The target is U6 snRNA-associated Sm-like protein LSm6.

Target sequence: MSLRKQTPSDFLKQIGRPVVVKLNSGVDYRGVLACLDGYMNIALEQTEEYVNGQLKNKYGDAFIRGNNVLYISTQKRRM

Starting antibody Fv, with heavy (HC) and light (LC) chains each numbered sequentially: VH: QVQLVQSGAEVKKPGASVKVSCKASGYSLDDLIIHWVRQAPGQGLEWMGYIVLEAGLTKYNEKFRGKATMTSDTSASTAYMELSSLRSDDTAVYYCARYDPGIQGLDYWGQGTTVTVSS VL: DIVMTQSPSTLSASVGDRVTITCKASQDVKDNLAWYQQKPGKAPKLLISDATTLQSGVPSRFSGSGSGTEFTLTISSLQPDDFATYFCQQNKKSPRTFGQGTKLEIK

In silico complex, binder last:
Amino acid sequence: MSLRKQTPSDFLKQIGRPVVVKLNSGVDYRGVLACLDGYMNIALEQTEEYVNGQLKNKYGDAFIRGNNVLYISTQKRRM
Amino acid sequence: QVQLVQSGAEVKKPGASVKVSCKASGYSLDDLIIHWVRQAPGQGLEWMGYIVLEAGLTKYNEKFRGKATMTSDTSASTAYMELSSLRSDDTAVYYCARYDPGIQGLDYWGQGTTVTVSS
Amino acid sequence: DIVMTQSPSTLSASVGDRVTITCKASQDVKDNLAWYQQKPGKAPKLLISDATTLQSGVPSRFSGSGSGTEFTLTISSLQPDDFATYFCQQNKKSPRTFGQGTKLEIK
Repeated sequence: MSLRKQTPSDFLKQIGRPVVVKLNSGVDYRGVLACLDGYMNIALEQTEEYVNGQLKNKYGDAFIRGNNVLYISTQKRRM
Repeated sequence: QVQLVQSGAEVKKPGASVKVSCKASGYSLDDLIIHWVRQAPGQGLEWMGYIVLEAGLTKYNEKFRGKATMTSDTSASTAYMELSSLRSDDTAVYYCARYDPGIQGLDYWGQGTTVTVSS
Repeated sequence: DIVMTQSPSTLSASVGDRVTITCKASQDVKDNLAWYQQKPGKAPKLLISDATTLQSGVPSRFSGSGSGTEFTLTISSLQPDDFATYFCQQNKKSPRTFGQGTKLEIK
């Protein structure tokens, strides 16, 4: 688990790969990382919103404001 | 309730460039995701990419990288697409359309901008 | 790129007919498929998203089915307003791709 200090450059090589974006609110967004900028503004694809471990919404393409992002994880969990 | 109004038709010579605008108005303009789609005369639809209006984040169909440049002006609620080094096969109607994450589709479309490239 | 192949390319039918248009994806797109209707000189109109979800204001005679690689748009009783070109689009993987279109004509 790589939860050390994160910067946008830490995730450039993750473009095109599955990620979990944890928001300050506690909500998780799971999807494929499409794009991000230096403010941690994030575009996701195939996006699903999880609240308390439960799938609440599917969005396909989604935009997440950087100021709402707590962290990004690559979540290599196999199921 | 989103309305997308595009700039008018353009006639250009090969080698020129053109900038098409797509002004959004109406309800819930935050976090707009605008897709660009073209349609050559008598042809089907071809996806060009999208831009997140507020942040300027872009994703291109790689076929159009270098040809198309998508930008935005958040204060004017407007997306732009600039096409460079125009060729006759760039002649098409260029549409902008809003992607709604909840719907998972392009639910509001601009009227289209016809770009004609001829010598 | 995921190739979307529609069949038939042209379909002639009469008012009242049940028509079926198919869309085949070259790769698994799960449910990430939309159907659009386009009339001459107009922008496309979203009919169905997420393979089966009918959009608000779209008549109930339209329905979508399928998952994975094979999808169907059905019009249960064709009306005069339904003569148009129909496109499927996958929205799972970039570049997002459309089928080549199915032109539905009056017989």

Every structure here, and every gain, loss or tie, is computed rather than measured.

## Mutant 1: HC D31G

HC D31, in CDR-H1, lies against target F63 and forms a salt bridge with target R65. With glycine in its place, the design ranks better and becomes the incumbent.

The glycine only grazes those residues, but HC D30 takes over the salt bridge and HC E54 settles against target F63. Removing the side chain probably lets these neighbours fit more comfortably.

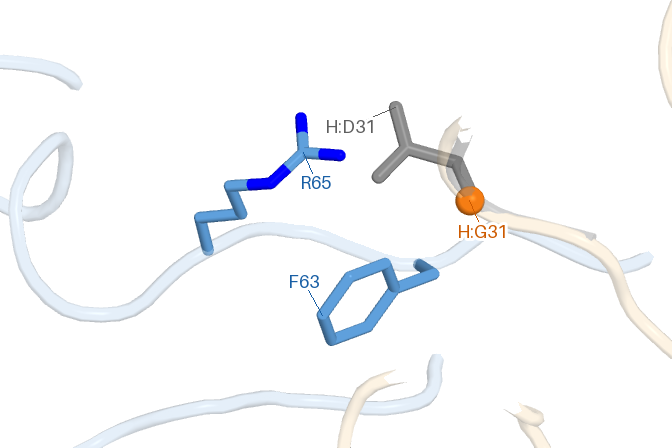
HC D31G beside target F63 and R65, with the old side chain gray, the new residue orange and target residues blue. The close-ups each come from a single predicted structure, whose polar contacts are dashed; the description keeps to bonds found in a majority of the models.

## Mutant 2: HC G102Y/LC R96F

HC G102, in CDR-H3, just brushes target Y59, while LC R96, in CDR-L3, forms salt bridges with target E45 and D61. Predicted affinity decreases sharply.

The mutant cannot be reliably placed on the target. Phenylalanine would leave those carboxylates without their countercharge, though a tyrosine crowding CDR-H3 could also be responsible.

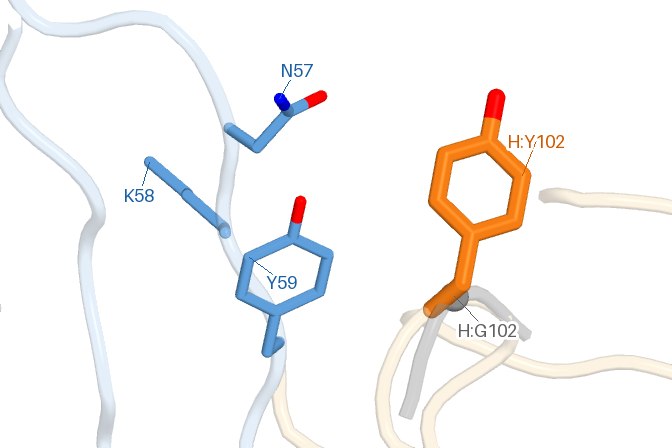
HC G102Y, overlaid on the incumbent's pose, near target N57, K58 and Y59.

## Mutant 3: HC A55F/T58W

In CDR-H2, HC A55 rests on target N41 and F63, and HC T58 hardly reaches target C35. The mutant ranks worse.

The phenylalanine finds only the partners alanine already had, the tryptophan skims target A34 and C35, and HC E54 comes off target F63. The added bulk seems to disturb the loop while burying little new surface.

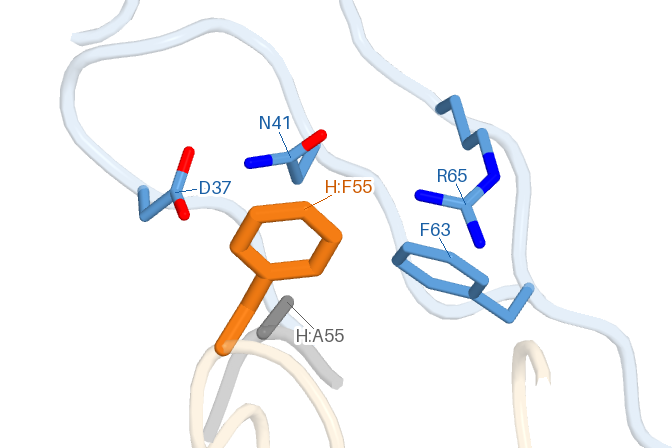
HC A55F with target D37, N41, F63 and R65.

## Mutant 4: HC V52F/K59N

Also in CDR-H2, HC V52 sits against target F63, and HC K59 makes glancing contact with target A34 and E45. This pair ranks far worse than the incumbent.

HC F52 still meets target F63, and HC N59 and LC S94 gain hydrogen bonds to target E45. However, HC I33 leaves target D61 and A62, and HC H35 loses its hydrogen bond to that aspartate. The larger ring may wedge this region apart.

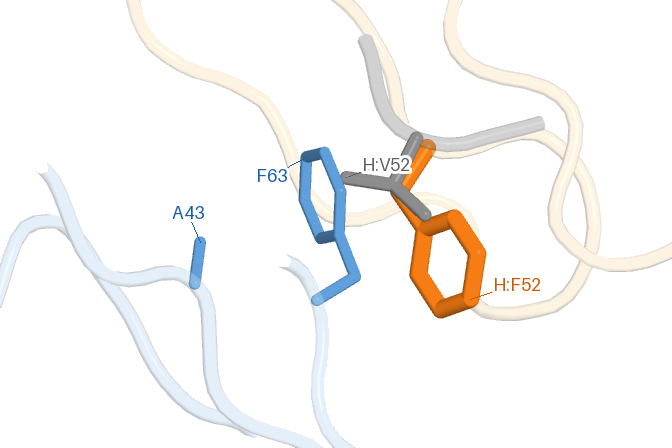
HC V52F with target A43 and F63.

## Mutant 5: HC Q104Y/LC R96N

HC Q104, in CDR-H3, lies along target K58 and Y59, and LC R96 pairs with target E45 and D61. Replacing both brings a large decrease in predicted affinity.

No dependable model of the complex emerges. Asparagine is polar but short and neutral, so lost charge pairing is again plausible, although the tyrosine may contribute.

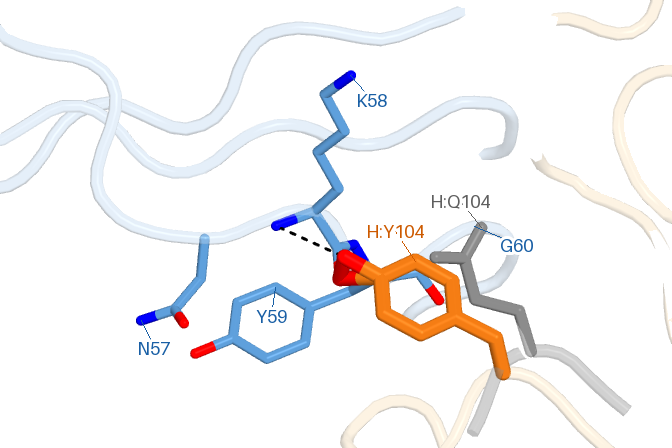
HC Q104Y beside target N57 through G60.

## Mutant 6: HC L57R/G102V

HC L57, in CDR-H2, nestles among target strand residues C35, L36, D37, N41, I42, A43 and F63. HC G102 sits at the edge of target Y59. The mutant ranks far worse.

Its binding geometry is uncertain. Burying arginine in a largely nonpolar patch should be costly, and valine may strain a backbone shape that glycine allows.

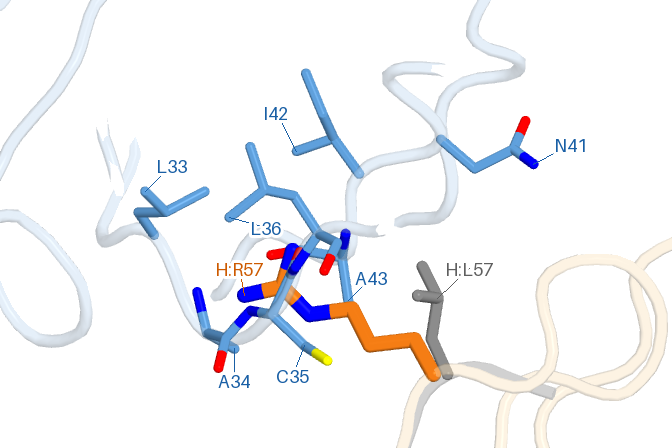
HC L57R, overlaid on the incumbent's pose, near target C35, L36, N41, I42 and A43.

## Mutant 7: HC I33W/Y99W

HC I33, in CDR-H1, contacts target D61 and A62. HC Y99, in CDR-H3, leans on target D61 and hydrogen-bonds to the backbone of target Y59 and D61. With tryptophan at both positions, predicted affinity decreases.

HC W33 extends to target A43 and F63, and HC W99 bonds to target D61. Yet HC H35 loses its bond to that aspartate, and HC P101 and Q104 lift off target Y59, suggesting that the rings together displace their neighbours.

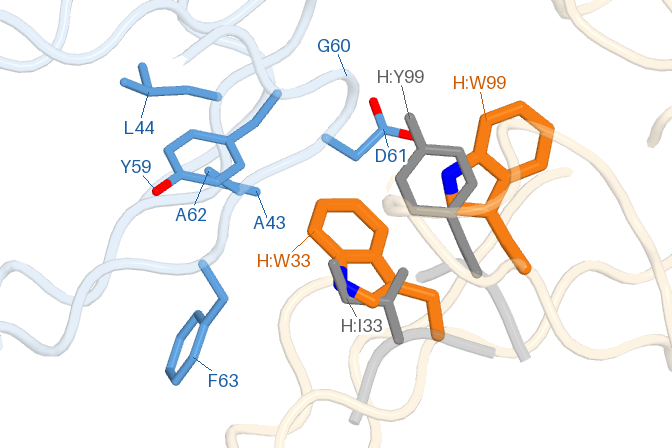
HC I33W/Y99W with target A43, L44 and Y59 through F63.

## Mutant 8: HC K59E/G102R

Both residues are marginal contacts, HC K59 near target A34 and E45, and HC G102 near target Y59. The mutant ranks far worse.

There is no trustworthy pose to inspect, but the new glutamate could repel target E45. Tyrosine, valine and arginine at HC 102 have now all accompanied large losses, so the glycine may matter for loop shape, though none of these substitutions comes alone.

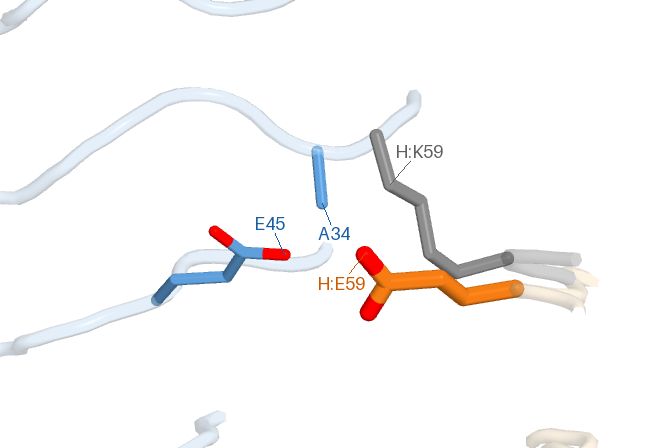
HC K59E with target A34 and E45.

## Mutant 9: HC P101Y/LC R96W

HC P101, in CDR-H3, presses against target Y59 and D61, while LC R96 balances the charges of target E45 and D61. Predicted affinity decreases steeply.

The complex cannot be modelled with confidence. As with phenylalanine and asparagine at LC 96, the missing positive charge is a likely cause, with the tyrosine's share unknown.

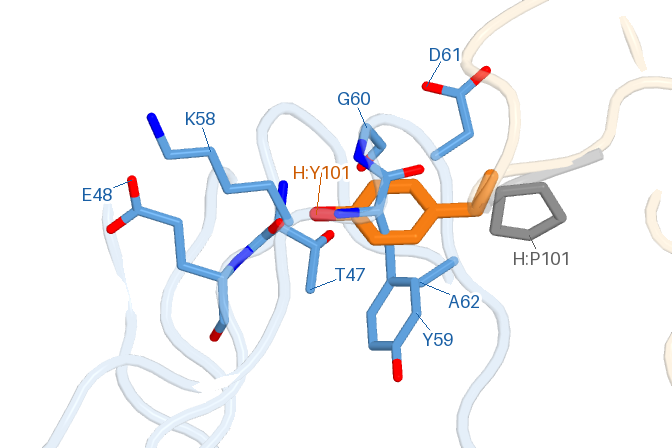
HC P101Y, overlaid on the incumbent's pose, near target K58 through A62.

## Mutant 10: HC Y99W/P101R

HC Y99 bonds to the backbone of target Y59 and D61, and HC P101 rests on the same residues. The mutant ranks better, and both substitutions join HC D31G in the incumbent.

HC W99 covers target G60 and D61 and keeps a bond to the latter's backbone. HC R101 lies along target Y59 and reaches a new hydrogen-bond partner, target Y29. That reach may explain the gain, though either substitution could contribute. Since tryptophan is accommodated here, mutant 7 probably suffers from HC I33W or from the combination.

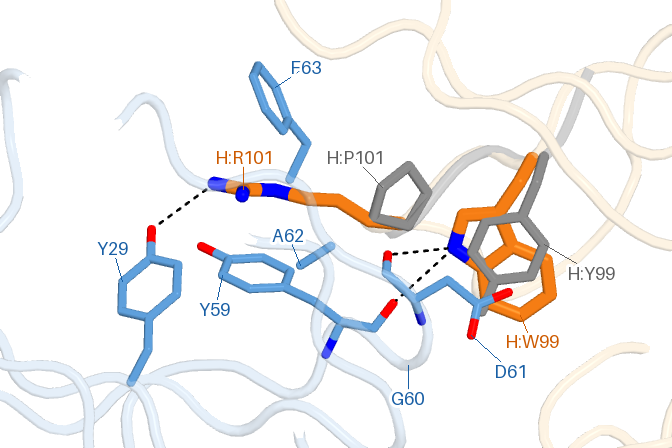
HC Y99W/P101R with target Y29 and Y59 through F63.

## Mutant 11: HC L57M

HC L57 fills the patch formed by target C35 to D37, N41 to A43, and F63. Methionine leaves predicted affinity essentially unchanged, and the incumbent keeps leucine.

Methionine touches the same residues, suggesting that a similarly sized hydrophobic side chain serves equally well. HC R101 gains packing against target Y29, and HC Q104 a bond to the backbone of target K58, without evident benefit.

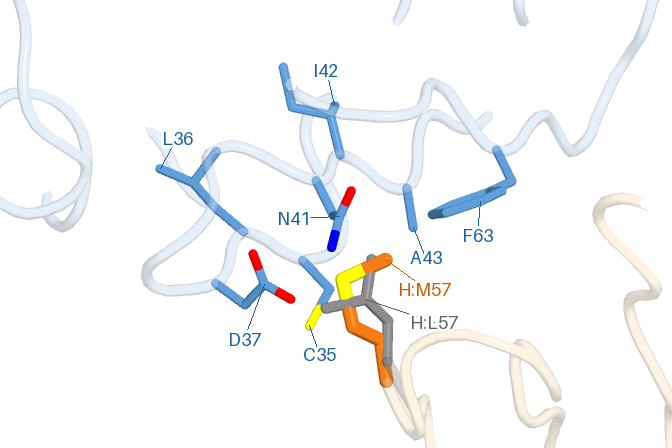
HC L57M among target C35 to D37, N41 to A43, and F63.

## Mutant 12: HC G31D/R101K

HC G31 scarcely meets target F63, while HC R101 bonds to target Y29 and lies on target Y59. Restoring the aspartate and introducing lysine gives a design that ranks worse.

HC D31 regains its salt bridge with target R65, and HC K101 stays on target Y59 but loses the bond to target Y29. Charge alone may not suffice at HC 101, although undoing the gain of mutant 1 could itself explain the result.

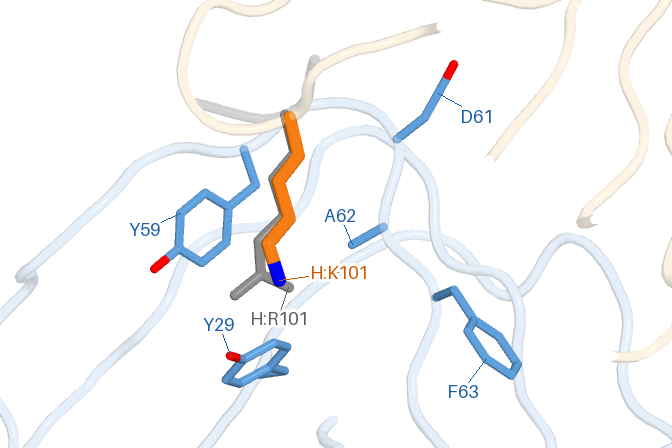
HC R101K with target Y29, Y59 and D61.

## Mutant 13: HC T58M/Q104T

HC T58 is at the fringe of target C35, and HC Q104 spans target K58 and Y59. Predicted affinity decreases with this pair.

The methionine remains peripheral. HC T104 keeps target Y59 but no longer reaches target K58, and HC R101 loses its bond to target Y29. The longer glutamine may help seat CDR-H3.

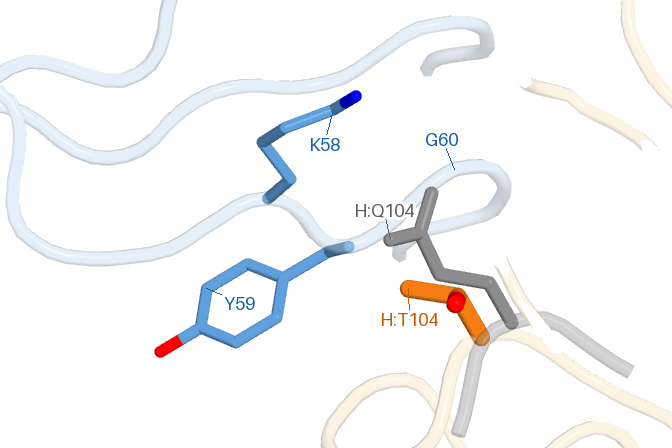
HC Q104T with target K58, Y59 and G60.

## Mutant 14: HC D100N/LC K92R

HC D100, in CDR-H3, has no persistent target contact. LC K92, in CDR-L3, touches target loop residue Q46 and bonds to it through its own backbone. Predicted affinity increases, making this mutant the incumbent.

LC R92 keeps those contacts and adds a side-chain hydrogen bond to target Q46, while HC Q104 gains one to the backbone of target K58. These bonds plausibly help. HC N100 still makes no lasting contact, but removing its charge could matter indirectly.

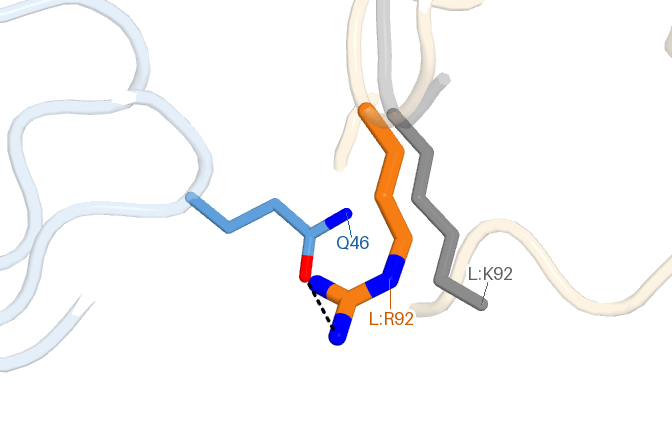
LC K92R with target Q46.

## Mutant 15: HC R101P/LC R92K

The side chains of HC R101 and LC R92 bond to target Y29 and Q46, respectively. With both returned to their starting residues, the design ranks far worse.

Proline still touches target Y59, and lysine retains the backbone bond to target Q46, but the side-chain bonds disappear. Because HC W99 and N100 remain, the arginines evidently matter as a pair or singly, probably through those bonds.

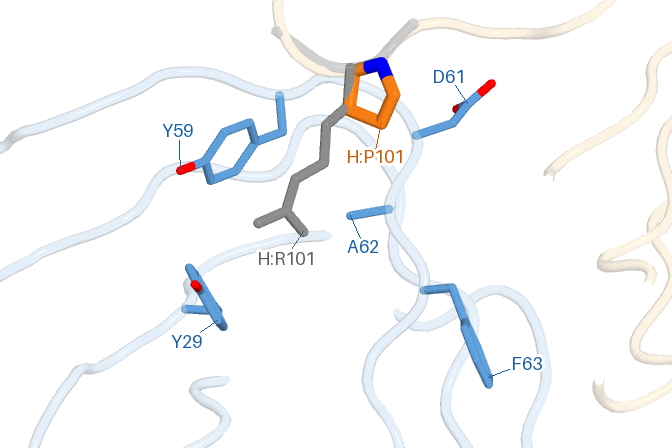
HC R101P with target Y29, Y59 and D61.

## Mutant 16: HC Q104D/LC R92Y

HC Q104 lies across target K58 and Y59, bonding to the former's backbone, and LC R92 holds target Q46. The substitutions cause a large decrease in predicted affinity.

HC D104 trades target K58 for a bond to the backbone of target G60, and LC Y92 lacks the side-chain bond to target Q46. HC W99 loses its bond to the backbone of target Y59, and HC R101 gains contact with target A62 but loses its bond to target Y29. The short, charged aspartate may pull CDR-H3 out of position, compounding the light-chain loss.

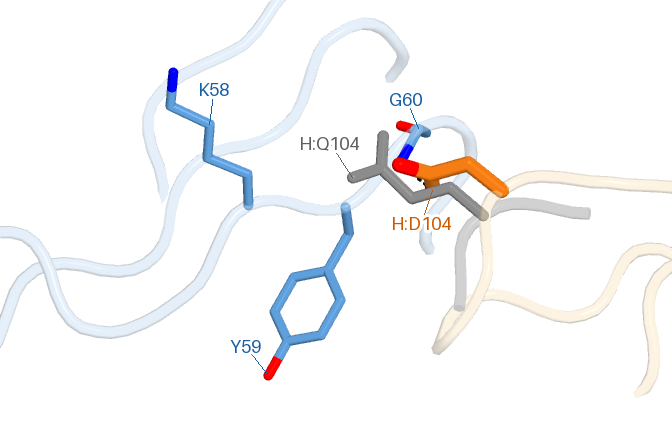
HC Q104D with target K58, Y59 and G60.

## The final design and what LSm6 favors

The best design is mutant 14, carrying HC D31G/Y99W/D100N/P101R and LC K92R. It ranks far better than the start, and its interface is predicted with confidence.

Final sequence: VH: QVQLVQSGAEVKKPGASVKVSCKASGYSLDGLIIHWVRQAPGQGLEWMGYIVLEAGLTKYNEKFRGKATMTSDTSASTAYMELSSLRSDDTAVYYCARWNRGIQGLDYWGQGTTVTVSS VL: DIVMTQSPSTLSASVGDRVTITCKASQDVKDNLAWYQQKPGKAPKLLISDATTLQSGVPSRFSGSGSGTEFTLTISSLQPDDFATYFCQQNRKSPRTFGQGTKLEIK

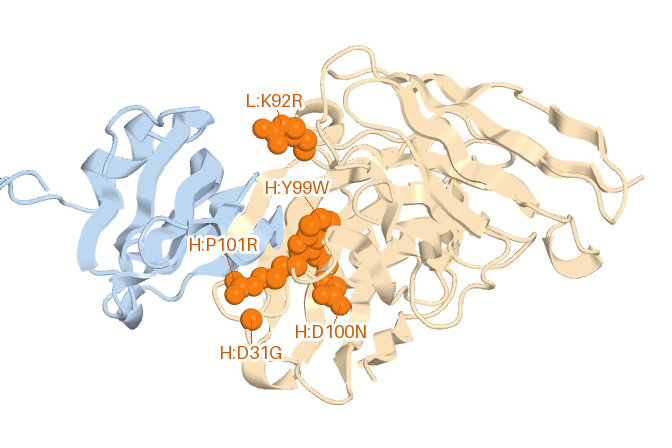
The final complex, with the target pale blue, the binder pale orange and side chains that differ from the start as orange spheres.

The predictions favor modestly sized nonpolar side chains around target F63: HC I33, V52, A55, and leucine or methionine at HC 57. Glycine is preferred to aspartate at HC 31, leaving HC D30 and E54 to pair with target R65. The acidic target residues E45 and D61 call for the positive charge of LC R96, supported by hydrogen bonds from HC H35, HC Y50 and LC S94.

Along target K58 to D61, the models favor a hydrogen-bonding aromatic at HC 99 and glutamine at HC 104, with arginines at HC 101 and LC 92 reaching target Y29 and Q46. They disfavor large rings at HC 33, 52 and 55, charge at HC 57, an acid at HC 59, shorter side chains at HC 104, and replacing HC G102 or LC R96. These cautions come from paired substitutions, so each position's share remains an inference.